Nanobody variants against an MmcQ/YjbR family protein

The nanobody covered one face of a short helix, together with its flanking loops, on an MmcQ/YjbR family DNA-binding protein from Alphaproteobacteria. This surface offered a small hydrophobic patch rimmed by charged side chains. All structures and binding outcomes here were computed rather than measured.

Target sequence: MATLEDLRRLSLALPGAHEVAYKGDPWFNVGKKTFALFTDGRAIMKLDRGRQELLFEVRPQTFARCKVATVHWSWVELDHLDEAELGELVLEAWSQIVPKKVSRPFLGR

Starting nanobody: DVQLVESGGGLVQAGGSLRLSCAASGFTFSDKSMYWGRQAPGKGREWVSGITSSGGYTYYASSVKGRFTISRDNAKNTLYLQMNNLKPEDTALYYCATRRKGYRVAEEGGAYWGQGTQVTVSS

Here is the predicted structure of the unmutated complex.
Amino acid sequence: MATLEDLRRLSLALPGAHEVAYKGDPWFNVGKKTFALFTDGRAIMKLDRGRQELLFEVRPQTFARCKVATVHWSWVELDHLDEAELGELVLEAWSQIVPKKVSRPFLGR
Amino acid sequence: DVQLVESGGGLVQAGGSLRLSCAASGFTFSDKSMYWGRQAPGKGREWVSGITSSGGYTYYASSVKGRFTISRDNAKNTLYLQMNNLKPEDTALYYCATRRKGYRVAEEGGAYWGQGTQVTVSS
């Protein structure tokens, strides 16, 4: 089961990623853009709309649309994931906010 | 109205491959995300894979990732599941599904389902 510490470690391993505190909660950014954060016992992660469509349908207990943010944000229950699953999601979230020339070598595309 | 007909199941030895097909009718196939689910004897149903209407994104359960490949041919209204390196634990009834309007696909009564095609993997 994945934890906030797994989210932190996986996020900070990515190019340009750093952590900021906002109202006591950890936010994971590249520059001024955020790709993941942890608040109220859950993560919020920036995911592609196509990914969200599938995940919200097949794993609604784990993934939910974040109504208080843009359509690209999802609530994520970390303790429903293993580390490998979390790593894939973190990589996708980070890739949403960096240029494709930066992310492409990491995505194998 | 909505009809989903699975085919391509059968008996195969461990390590083998099968390709499942799902013929769809009664709706605009190219507008709908499609899913494969399975149910093993004595176990609950699980989602195996999903694909967006354009095919641009896919989902795989961790137990099948790297071995199974979902695809679709919107011109033929057909969904596919390529299953490689099959294991005895893959033995199940495999069915395709699409979401009913106004529901989530995982919700009780929230999907149209086919009757399924049996896959049996012997060791």

Numbering is sequential along each chain and follows no antibody scheme. Target L54, L55 and V58 formed the patch, with D48, R51, E53, E57 and R59 around it. The binder initially met the patch through Y35 of CDR1, framework W47, and T52 and Y59 of CDR2, while CDR3 lay against target E57 and P60. Every mutation was in the binder, and each variant was built on and compared with the reference, meaning the best design up to that point.

1. With I51Y/T52L, the binder was predicted to bind far less readily. T52 had rested against target G50 and L54, while I51 only grazed that leucine. The variant could not be placed reliably, so its contacts were unknown. Two larger side chains may have crowded CDR2 where it approached the helix.

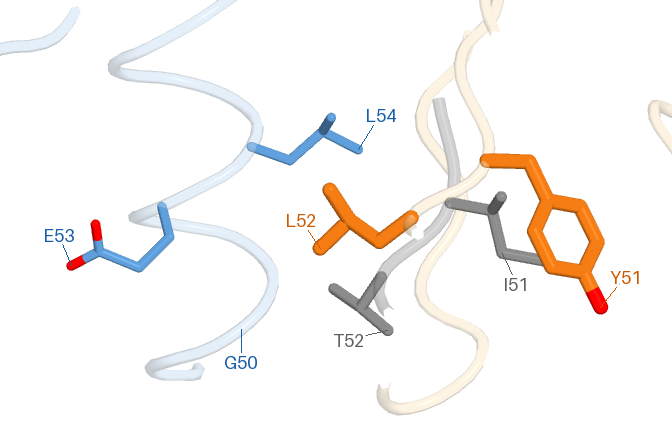
I51Y/T52L near target G50, E53 and L54, with old side chains in gray, new ones in orange and target residues in blue. Dashes in these pictures mark polar contacts in a single prediction; the discussion ignores those that don't recur across predictions.

2. Calculations indicated that Y59M disfavored complex formation. Tyrosine had spanned target L54, L55, V58 and R59, whereas methionine reached only L54 and V58. Hydrophobic character alone was apparently not enough, and the slender, flexible chain covered less of the patch than the ring.

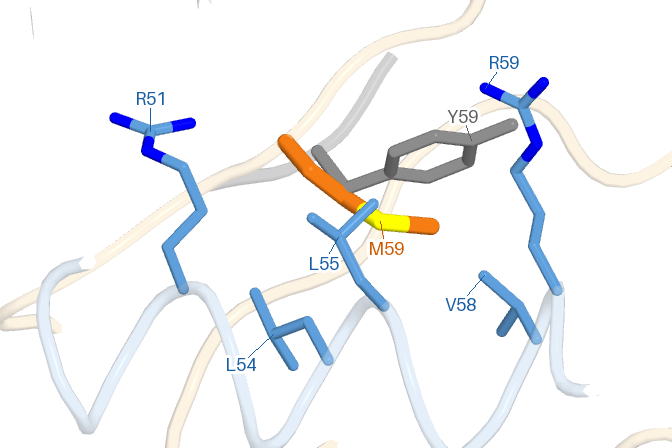
Y59M beside target R51, L54, L55, V58 and R59.

3. The predicted effect of I51L/Y59N on binding was severely detrimental. No dependable complex emerged. Short, polar asparagine would be a poor substitute for a ring lying across target L54, L55 and V58, although its effect could not be separated from that of I51L.

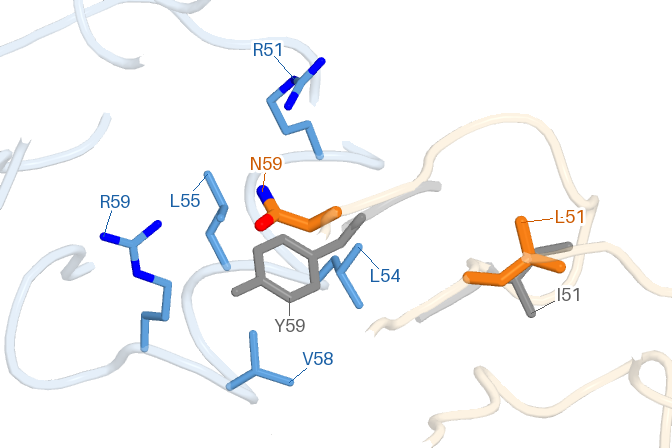
I51L/Y59N with target R51, L54, L55, V58 and R59.

4. The G50R/Y57D variant's modelled grip was much looser than before. Binder G50 had sat at the edge of contact with target L54, and Y57 had hydrogen-bonded to target D48. The new arrangement was uncertain, but arginine may have lacked room, and aspartate would have brought a negative charge toward another.

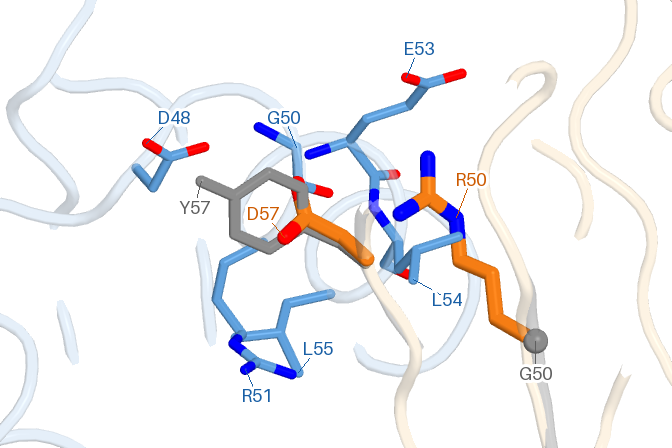
G50R/Y57D laid onto the earlier design's pose, near target D48, G50, R51 and L54.

5. Evaluating Y57S suggested better predicted binding, and it became the reference. Serine kept the hydrogen bond to target D48 and the contact with target G50, giving up the ring's packing against the aspartate. Elsewhere, S33 lost its hydrogen bond to target E53, Y35 left target E57, and K65 approached the like-charged target R51. These contacts did not explain the gain, though a compact hydroxyl may simply have fitted better.

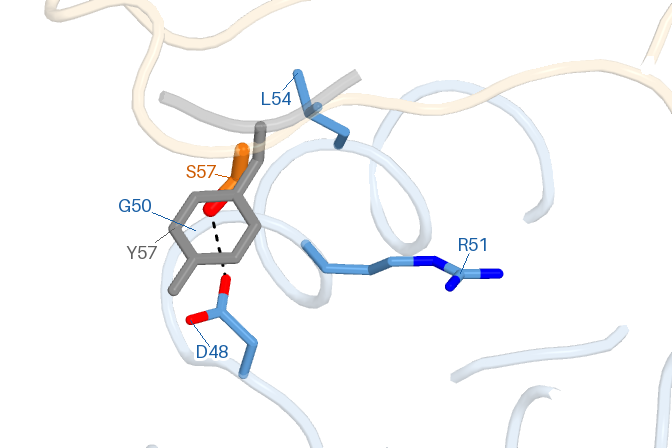
Y57S beside target D48, G50, R51 and L54.

6. For S33N/S57Y/R104N, computed binding deteriorated sharply relative to the reference. N33 gained contact with target L54 and tyrosine again leaned on target D48, but N104 lost the hydrogen bond that arginine had made to the backbone of target F56. That loss and the reversal of Y57S probably outweighed the added contacts.

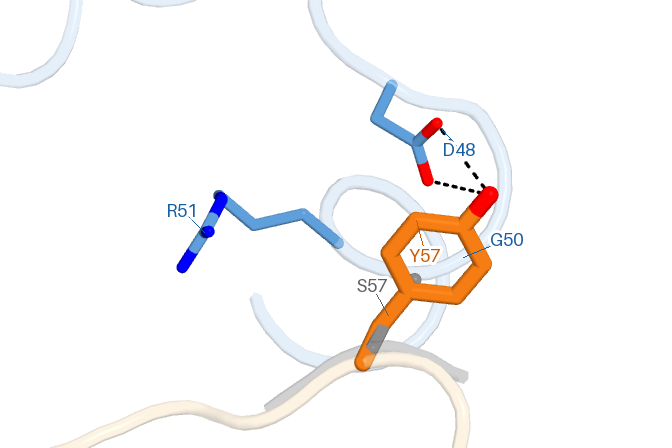
S57Y with target D48, G50 and R51.

7. Carrying Y35L/I51A/A106L, the binder was expected to bind less readily. Y35 had bridged target L54 and V58, but leucine reached only the valine, and Y59 slipped off target R59. Position 51 remained marginal. L106 gained contact with target P60, which seemingly did not make up for thinner coverage of the helix.

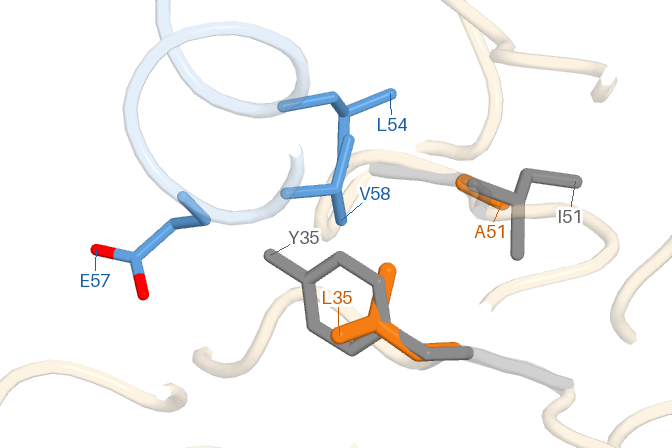
Y35L/I51A near target L54, E57 and V58.

8. Calculations indicated that R99K/Y103G favored complex formation, and both mutations joined Y57S in the reference. Lysine preserved the salt bridge to target E57, which glycine just brushed; Y103 had made no lasting contact. S33 regained its hydrogen bond to target E53, while Y35 and A106 settled against target E57 and P60, respectively. CDR3 may have seated better, though neither mutation was tested alone.

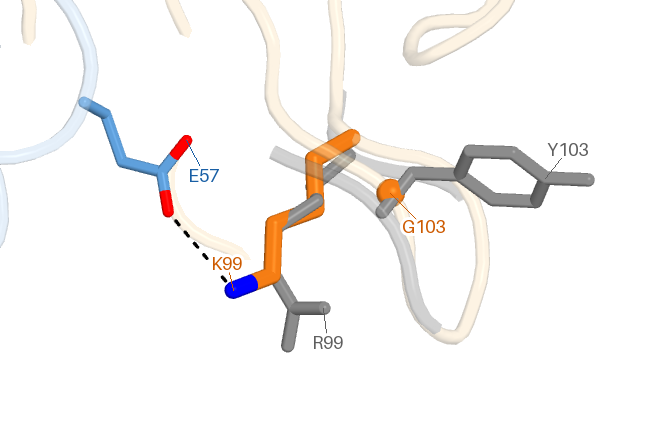
R99K/Y103G beside target E57.

9. The modelled effect of S57Y/G103Y/R104P was strongly detrimental. Proline removed both the salt bridge from R104 to target E57 and its hydrogen bond to the target F56 backbone. Y57 still bonded to target D48, and Y103 hardly engaged. New contacts from K99, V105 and A106 apparently could not offset the lost arginine and two restored rings.

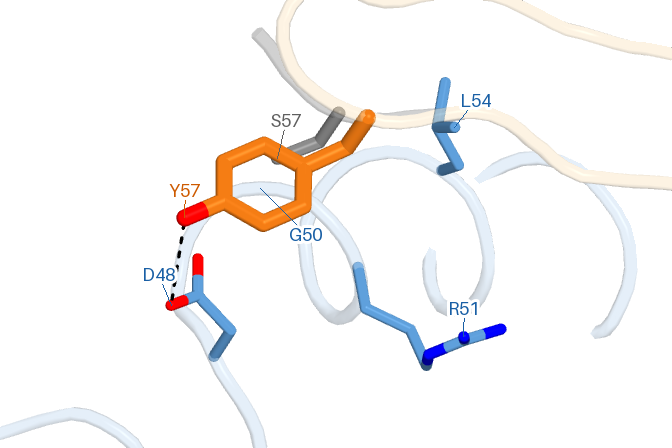
S57Y near target D48, G50, R51 and L54.

10. The S33P/Y35F/T52A variant's predicted grip was looser. Phenylalanine kept the contacts of Y35, but proline could only touch target E53, where serine had hydrogen-bonded. Alanine fell short of target L54, and S57 lost contact with target R51. The contacts thus pointed more toward positions 33 and 52 than toward the missing tyrosine hydroxyl.

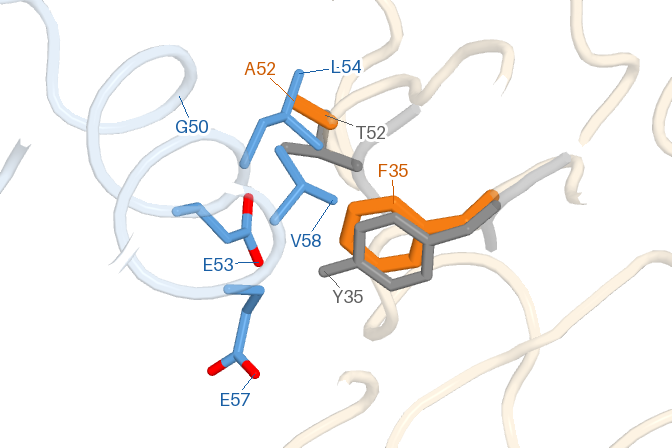
Y35F/T52A with target G50, E53, L54, E57 and V58.

11. Modelling S57D/T58G suggested much poorer binding. S57 had engaged target D48, G50 and R51, whereas aspartate, in an altered pose, merely grazed target R109. Glycine lost the threonine's faint contact with target R51 and L54. Repulsion from target D48 was a plausible cause, consistent with variant 4.

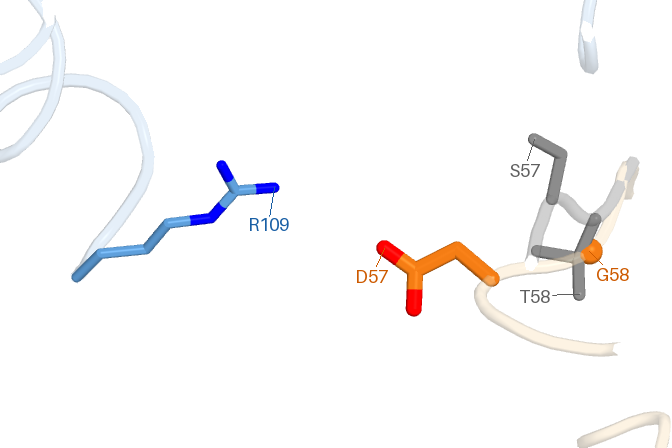
S57D/T58G near target R109, with the old binder laid onto the new pose.

12. For Y35S/G50A/Y59P, predicted binding fell far below the reference, and no trustworthy pose was found. The two tyrosines had together covered target L54, L55, E57, V58 and R59. Removing both probably stripped the hydrophobic core of the interface, while proline may also have distorted its strand.

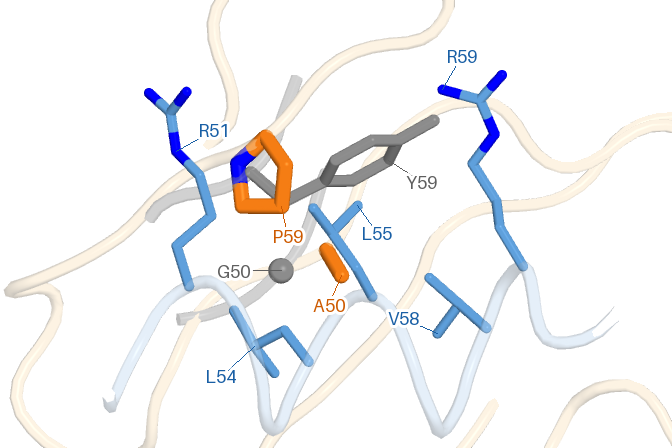
G50A/Y59P with target R51, L54, L55, V58 and R59.

13. With G56S/S57Y, the binder was computed to bind less readily. Position 56 stayed clear of the target. Tyrosine retained all the partners of S57 and added packing against target D48, but A106 lost target P60. Bulk at one end of the interface may have eased the other end away.

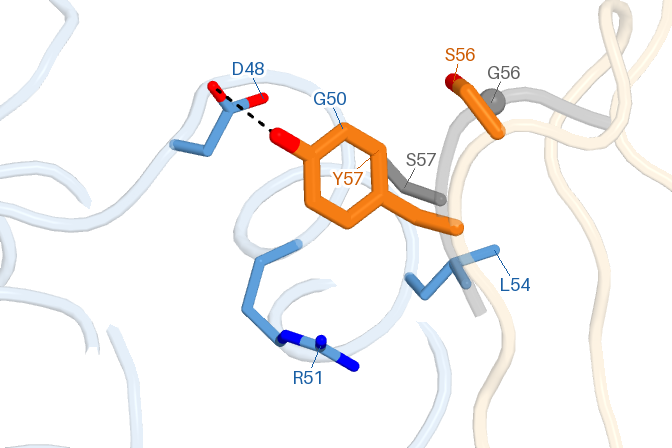
G56S/S57Y near target D48, G50, R51 and L54.

14. Calculations indicated that G56S/Y59I/E107D favored complex formation, and all three mutations entered the reference. Isoleucine kept target L54 and L55 while exchanging target V58 and R59 for R51, and binder W47 took up the contact with target R59. K99 and R104 packed against target E57, although the K99 salt bridge was lost. Positions 56 and 107 made no stable target contact, so repacking around the branched isoleucine was the likeliest explanation, though it was never isolated.

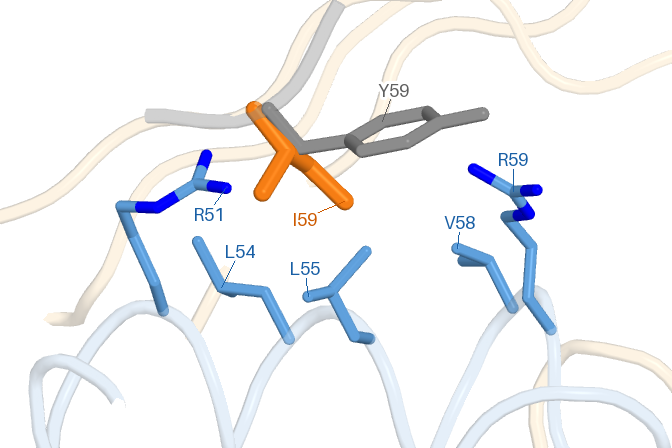
Y59I beside target R51, L54, L55, V58 and R59.

15. The expected effect of G50S/T52N/S57T was highly detrimental. S50 and T57 both met target L54, but N52 scarcely reached it and Y35 no longer rested on it. Hydrogen bonds from position 57 to target D48 and from S33 to target E53 disappeared. The new contacts seemed to displace better ones, and a hydroxyl at 57 did not guarantee its bond.

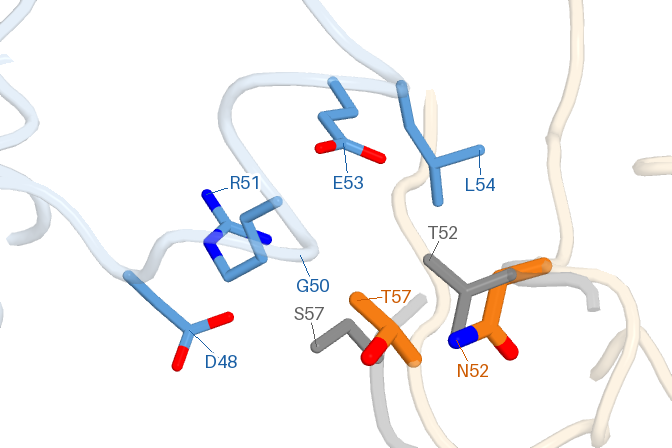
T52N/S57T with target D48, G50, R51, E53 and L54.

16. The S57Y/I59Y/G103K variant's computed grip was far looser. Both tyrosines resumed their earlier contacts, while lysine only skimmed target E57. Meanwhile W47 lost target R59, and V105 and A106 lost target V58. The two rings may have kept the framework and CDR3 from closing onto the helix.

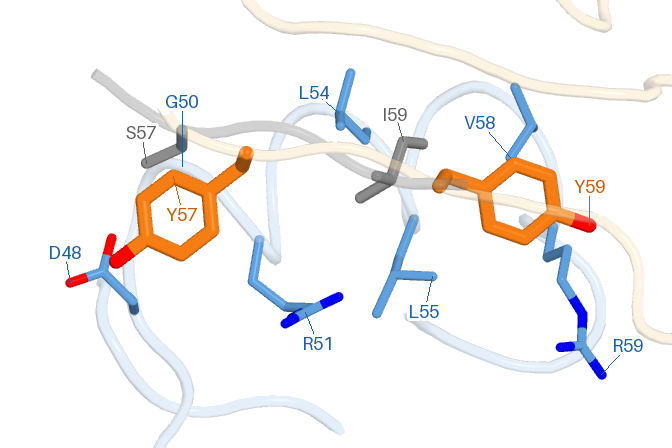
S57Y/I59Y near target D48, R51, L54, L55, V58 and R59.

17. Modelling S57A/I59D pointed to much poorer binding. Alanine gave up the hydrogen bond to target D48 and the contact with target R51, and the T58 backbone lost its bond to that arginine. D59 did form a salt bridge with target R51, but it also lay against target L54 and L55, where burying a charge was probably costly.

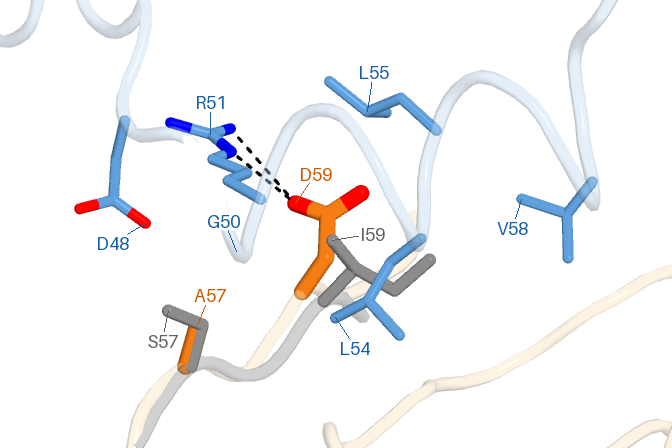
S57A/I59D with target D48, G50, R51, L54, L55 and V58.

18. For T52W/S57Y/T58W, predicted binding deteriorated greatly relative to the reference. W52 kept target L54 but exchanged target G50 for E53, which lost its hydrogen bond from binder S33. Y57 touched target D48 without bonding to it, and W58 merely preserved the backbone bond to target R51. Three large rings probably left CDR2 too crowded to align its polar groups.

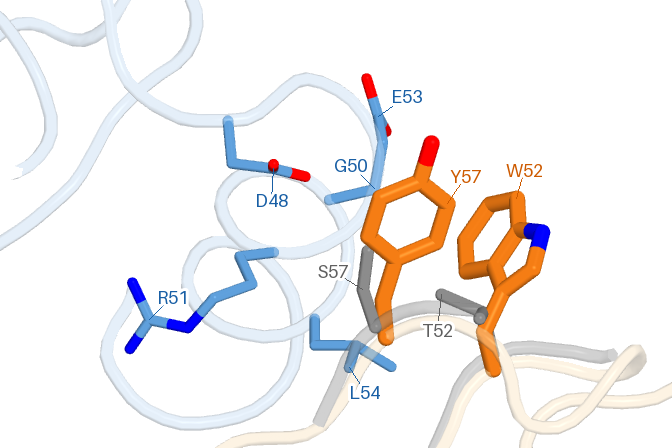
T52W/S57Y near target D48, G50, R51, E53 and L54.

The best design overall was variant 14, which carried G56S/Y57S/Y59I/R99K/Y103G/E107D. It was predicted to bind far better than the starting nanobody, and its interface was modelled with confidence.

Final nanobody: DVQLVESGGGLVQAGGSLRLSCAASGFTFSDKSMYWGRQAPGKGREWVSGITSSGSSTIYASSVKGRFTISRDNAKNTLYLQMNNLKPEDTALYYCATKRKGGRVADEGGAYWGQGTQVTVSS

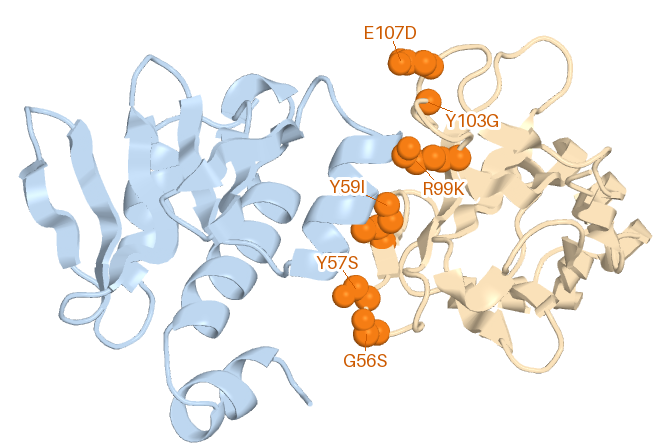
The whole final complex, with the target in pale blue, the binder in pale orange and side chains that differ from the start as orange spheres.

The predictions favored a binder that covered target L54, L55 and V58 with nonpolar surface: aromatic rings at 35 and 47, threonine at 52, and isoleucine at 59, where tyrosine also served. At the rim they favored small hydrogen-bonding side chains, S57 for target D48 and S33 for target E53, with serine over tyrosine at 57 the only gain shown by a single mutation. The T58 backbone held target R51, and K65 paired with target E88. In CDR3, K99, R104, V105 and A106 gathered around target E57, the last two through backbone hydrogen bonds, with glycine at 103.

The predictions disfavored added bulk at binder positions 50 to 52 and 57, an acid facing target D48, asparagine, aspartate or proline at 59, and loss of the ring at 35 or the arginine at 104. Most of these cautions rested on combined mutations. Extra contacts, even a salt bridge, often came with weaker predicted binding, and what fared best was a compact CDR2 that let all three loops and the framework reach the target together.